Client: How does an antibody grip a surface where exposed leucines sit among charges of both signs? My target is a polymerase beta nucleotidyltransferase domain-containing protein from unclassified Chloroflexota.

Target sequence: MRDALPKLSRRRRAALRARYGLASATLFGSAARGQLGPASDIDVAVRFSGPPKLRDLLDLERELEDAFDRDVDIVLQDSVKPRLRREIERSGVPLLP

Starting Fv, with heavy (HC) and light (LC) chains each numbered sequentially: VH: QVQLVESGGGVVQPGRSLRLSCASSGFSFTSAMFHWVRQPPGKGLEWVAFIGYKDGLKYYSDSVKGRFTISRDNSKNTVYLQMNSLRAEDTALYYCARTDYDDEYNLPLPYWGQGTLVTVSS VL: EIVLTQSPSSLSASVQDRVTITCRASQVVKKYLAWFQQKPGKAPKLLIYAASNLQSGVPSRFRGSGSGTDFTLTISSLQPEDFATYYCQQYYIVPLTFGGGTKVDIK

Consultant: It has to cover the greasy patch while accommodating the charges around it. At the start, HC M33, F50 and L107 and LC V94 rest on the target's L54, L57 and L58, with salt bridges nearby. Every structure and outcome here comes from computation, untested by experiment.

Client: What about Y to D at LC position 92?

Consultant: The tyrosine lies against target K53 and shares a backbone hydrogen bond with target L54. Predicted affinity holds about level, so the starting design remains the incumbent. Aspartate keeps that bond and forms a salt bridge with K53, which may merely repay the lost packing.

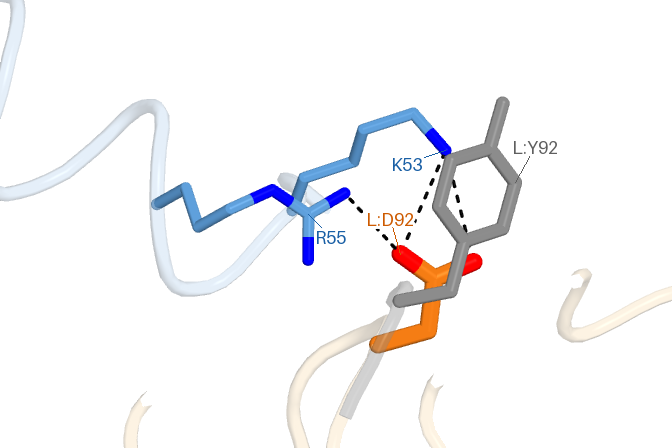
Y to D at LC position 92 near target K53 and R55, with the old side chain gray, the new one orange and target residues blue. Only one of the repeated predictions is pictured each time, with dashes for its possible hydrogen bonds; some don't hold up in repeat predictions, and the text doesn't count them.

Client: And G to S at HC position 56?

Consultant: This CDR-H2 glycine bonds through its backbone to target E61. Predicted affinity rises, and the swap is carried forward. Serine settles against target D73, while HC K54 trades its salt bridge with target D71 for one with D73 and bonds to the backbone of target V72. The gain probably comes from this reseating of the loop.

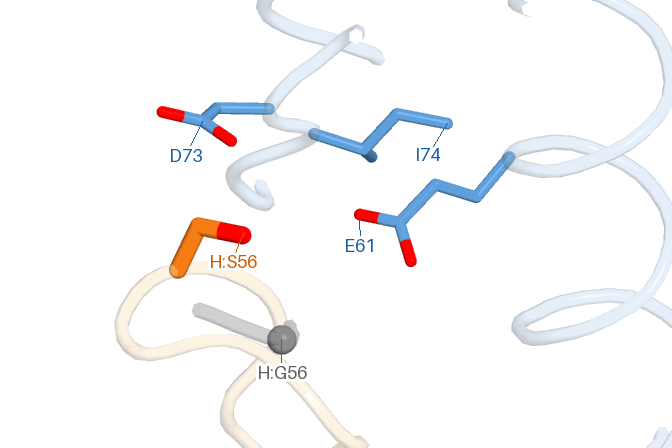
G to S at HC position 56 near target E61, D73 and I74, with the old binder laid onto the new pose.

Client: How does Y to S at HC position 53 fare?

Consultant: That ring only grazes target E61. There is no real change in predicted affinity, and the incumbent stands. Serine finds no lasting contact, suggesting the ring contributes little.

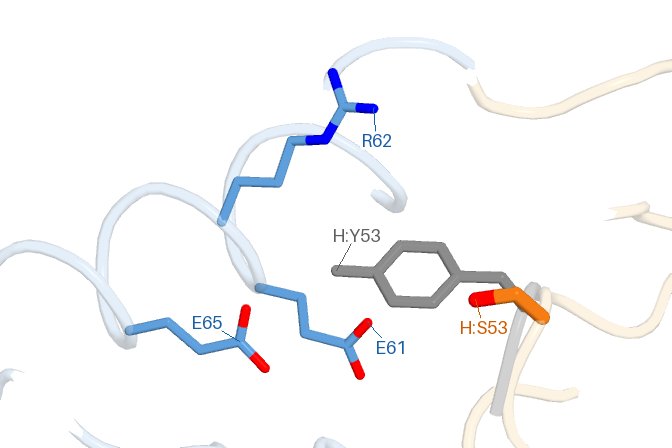
Y to S at HC position 53, with target E61, R62 and E65.

Client: Suppose a trial combines L to R at HC position 57 with V to T at LC position 94.

Consultant: The leucine touches target L57 and pairs backbones with target I74. The valine bonds to the backbone of target P52 and nestles among P52, L54 and L57. Predicted affinity falls sharply, and the pair is dropped. No reliable binding arrangement emerges. Adding polarity at two greasy contacts is a plausible cause, but neither swap can be blamed individually.

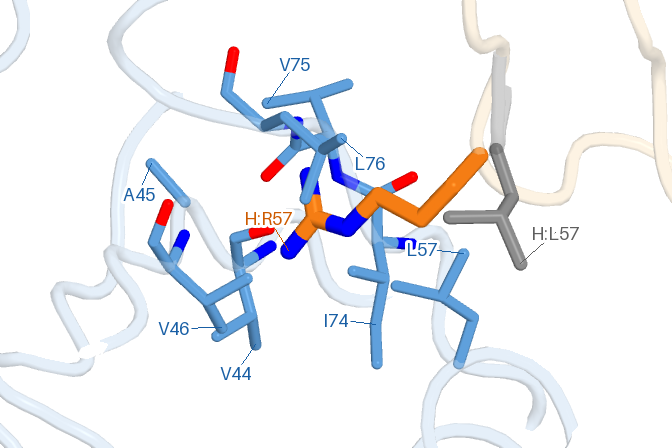
L to R at HC position 57 near target L57, I74, V75 and L76, with the variant laid onto the earlier design's pose.

Client: What of Y to F at HC position 105, with I to M at LC position 93?

Consultant: The tyrosine leans on target R55, the isoleucine on target P51 and K53. Together the swaps leave predicted affinity much the same, so neither is kept. Both preserve those contacts, and phenylalanine also reaches target L54. These look like near-equivalent side chains here.

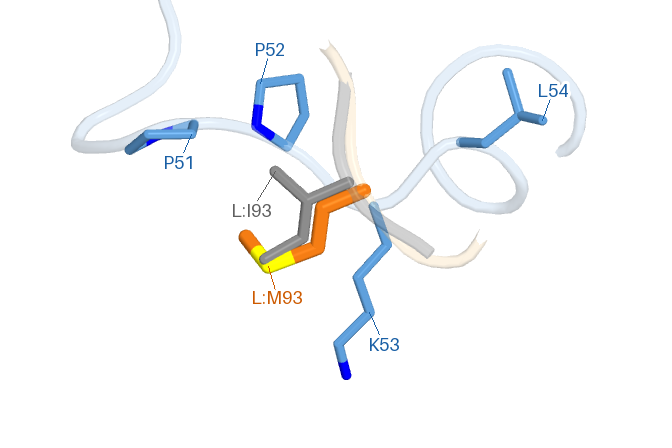
I to M at LC position 93, with target P51, P52, K53 and L54.

Client: Y to V at HC position 101?

Consultant: This CDR-H3 tyrosine both lies against target R62 and hydrogen-bonds to it. Predicted affinity hardly moves, and the tyrosine stays. Valine only brushes target L58, so the contacts with R62 seem dispensable.

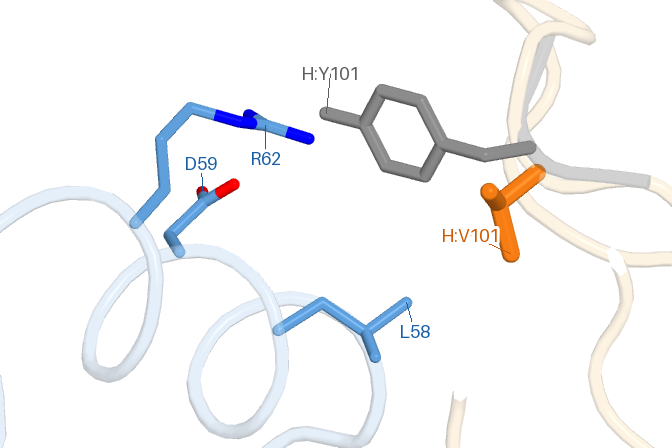
Y to V at HC position 101, with target L58, D59 and R62.

Client: What does Y to R at LC position 92 do?

Consultant: It replaces the ring against target K53, beside the backbone bond to target L54. Predicted affinity falls steeply, and the swap is discarded. The bond survives, but arginine brings positive charge close to K53. Since aspartate is tolerated here, repulsion is the likely cause.

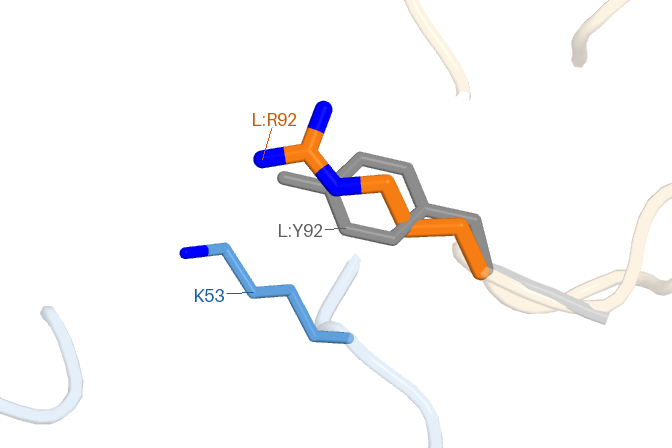
Y to R at LC position 92, beside target K53.

Client: Take P to A at HC position 108, together with Y to E at LC position 32.

Consultant: Neither original residue has a steady hold on the target. With this pair predicted affinity rises, and both join the incumbent. Glutamate forms a salt bridge with target R55, while alanine makes no lasting contact. HC S56 also gains a bond to the backbone of target I74, and HC Y101 shifts its hydrogen bond from target R62 to D59. The salt bridge is an appealing explanation, though alanine could help by altering CDR-H3, and no trial separates them.

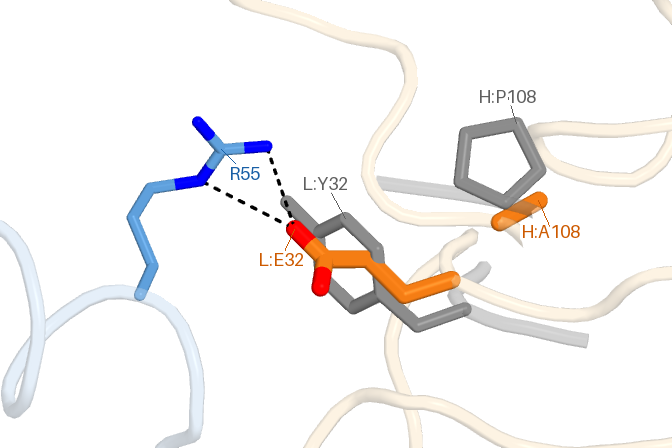
Y to E at LC position 32 and P to A at HC position 108, with target R55.

Client: How about Y to G at HC position 105?

Consultant: In the incumbent, that tyrosine just skims target R55. Predicted affinity is essentially unchanged, and the swap is set aside. Glycine bonds to R55 through its backbone, so a ring appears optional here.

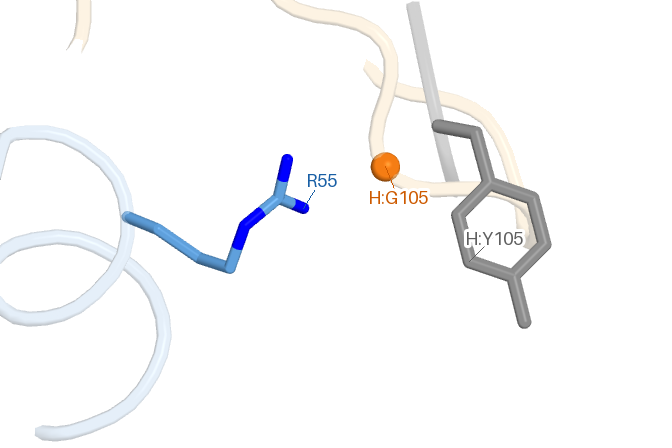
Y to G at HC position 105, beside target R55.

Client: And V to W at LC position 94?

Consultant: This is the valine bonded to the backbone of target P52 and tucked among P52, L54 and L57. A large fall in predicted affinity follows, so the incumbent holds. Tryptophan keeps those partners, but HC S56 and L57 both lose their bonds to the backbone of target I74. The bulky ring may lever CDR-H2 off that strand.

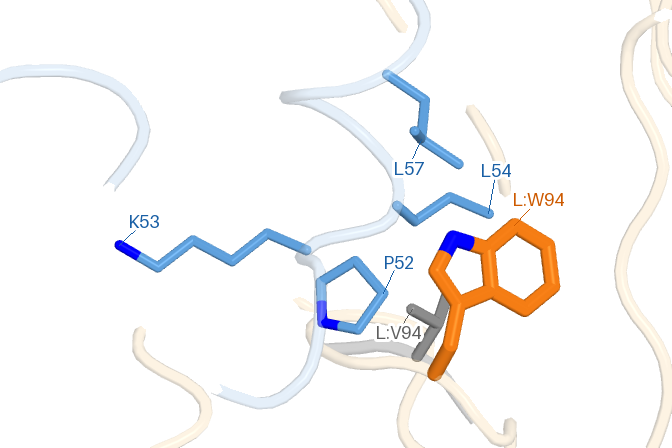
V to W at LC position 94, with target P52, K53, L54 and L57.

Client: What about V to M at LC position 94?

Consultant: Starting from the same valine and its contacts, predicted affinity rises, and methionine enters the incumbent. Its partners are identical, so they don't explain the gain. Perhaps a flexible nonpolar chain fills the space more snugly than valine without tryptophan's rigid bulk.

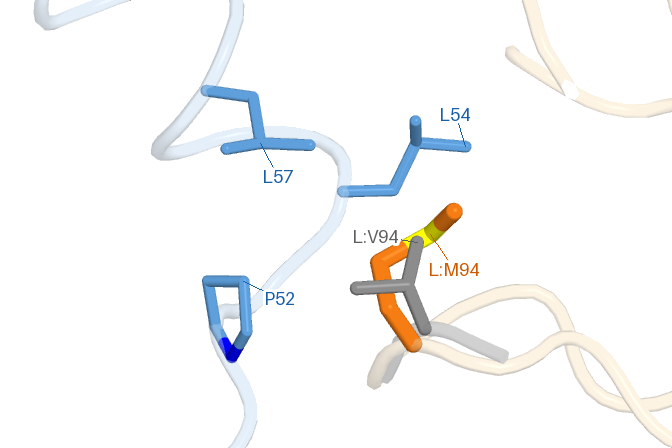
V to M at LC position 94, with target P52, L54 and L57.

Client: D to R at HC position 103?

Consultant: The aspartate makes a salt bridge with target R62 and a backbone bond to target R55. Predicted affinity stays roughly where it is, and aspartate is retained. Arginine lies along R62 despite their like charges, and HC Y105 picks up a backbone bond to R55. These contacts may offset the lost bridge.

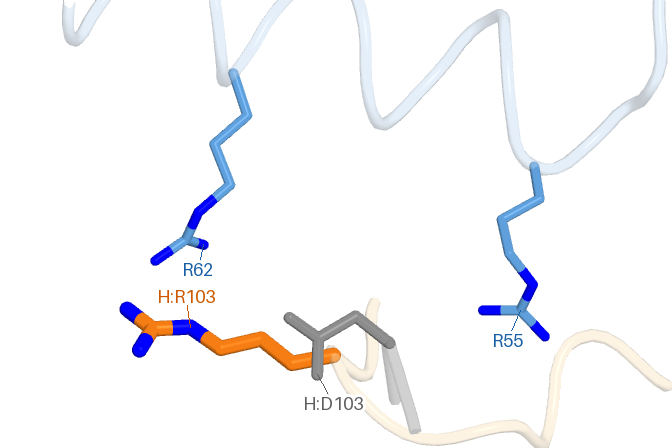
D to R at HC position 103, with target R55 and R62.

Client: Consider S to G at HC position 56, with E to M at HC position 104.

Consultant: Serine rests on target D73, and glutamate scarcely meets target R55. Predicted affinity falls, so neither swap is adopted. Glycine only grazes target I74 and V75, while methionine makes a backbone bond to R55. Losing serine is a likely cause, given its earlier benefit, but the other swap may contribute.

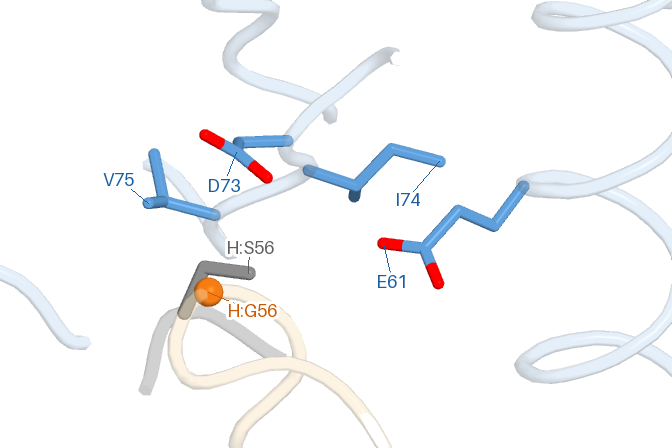
S to G at HC position 56, with target E61, D73, I74 and V75.

Client: What happens with Y to R at HC position 101?

Consultant: The tyrosine now sits against target L58 and R62. Little happens to predicted affinity, and the incumbent is unchanged. Arginine puts like charge near R62, yet is tolerated much as valine is, perhaps because water can screen this spot.

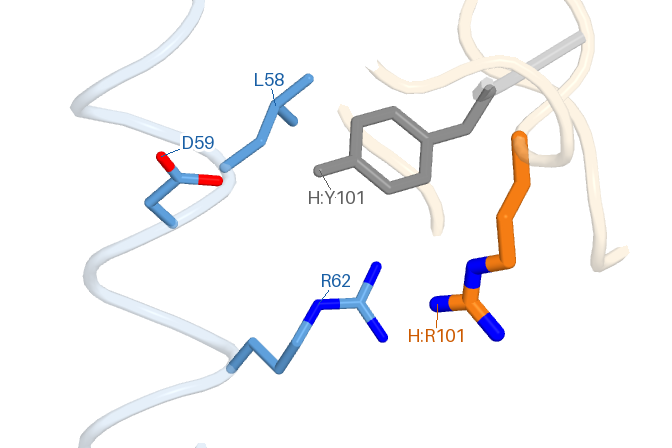
Y to R at HC position 101, with target L58, D59 and R62.

Client: And K to W at HC position 54?

Consultant: The lysine bridges target E65 and D73 and bonds to the backbone of target V72. Predicted affinity falls a long way, and lysine stays. Tryptophan lies against target E61 and I74, but that packing apparently cannot replace a positive charge among acidic residues.

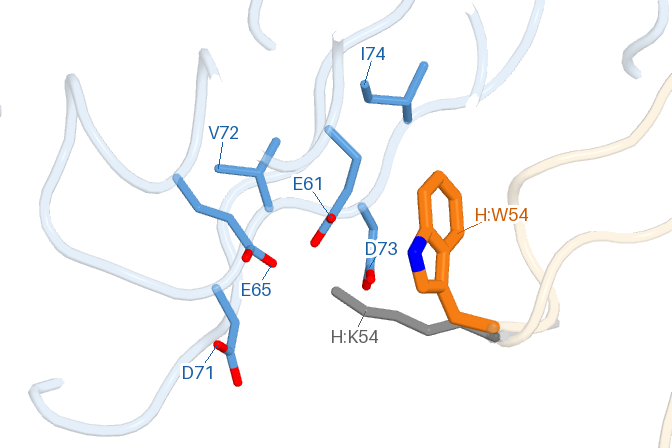
K to W at HC position 54, with target E61, E65, D71, V72, D73 and I74.

Client: Which design comes out best overall?

Consultant: The one carrying HC S56 and A108 with LC E32 and M94. Its predicted affinity is far above the start's, and its interface is modelled with confidence.

Its sequence: VH: QVQLVESGGGVVQPGRSLRLSCASSGFSFTSAMFHWVRQPPGKGLEWVAFIGYKDSLKYYSDSVKGRFTISRDNSKNTVYLQMNSLRAEDTALYYCARTDYDDEYNLALPYWGQGTLVTVSS VL: EIVLTQSPSSLSASVQDRVTITCRASQVVKKELAWFQQKPGKAPKLLIYAASNLQSGVPSRFRGSGSGTDFTLTISSLQPEDFATYYCQQYYIMPLTFGGGTKVDIK

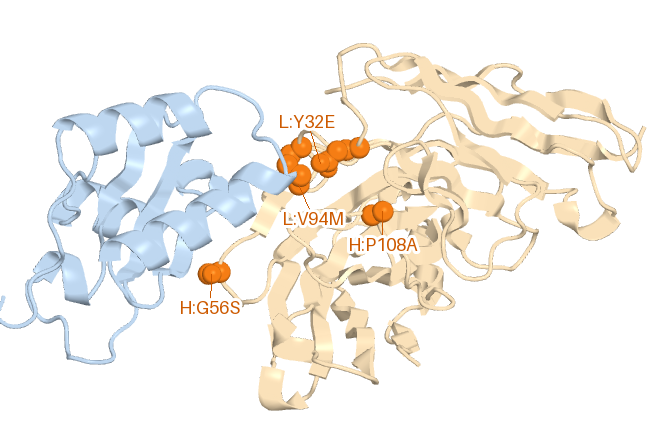
The whole final complex, with the target pale blue, the binder pale orange and side chains that differ from the start as orange spheres.

Client: So what does this target want from a binder?

Consultant: The predictions favor nonpolar cover over target L54, L57 and L58, supplied by HC M33, F50, L57 and L107 and, at LC position 94, preferably methionine. Backbone bonds to target P52, L54 and I74 frame that patch. They also favor lysine at HC position 54 for target E65 and D73, serine at HC position 56, and probably glutamate at LC position 32 for target R55, though that is seen only alongside HC A108.

HC positions 53, 101, 103 and 105 look forgiving. The things to avoid are positive charge at LC position 92, tryptophan at LC position 94 or HC position 54, and making HC position 57 and LC position 94 polar together.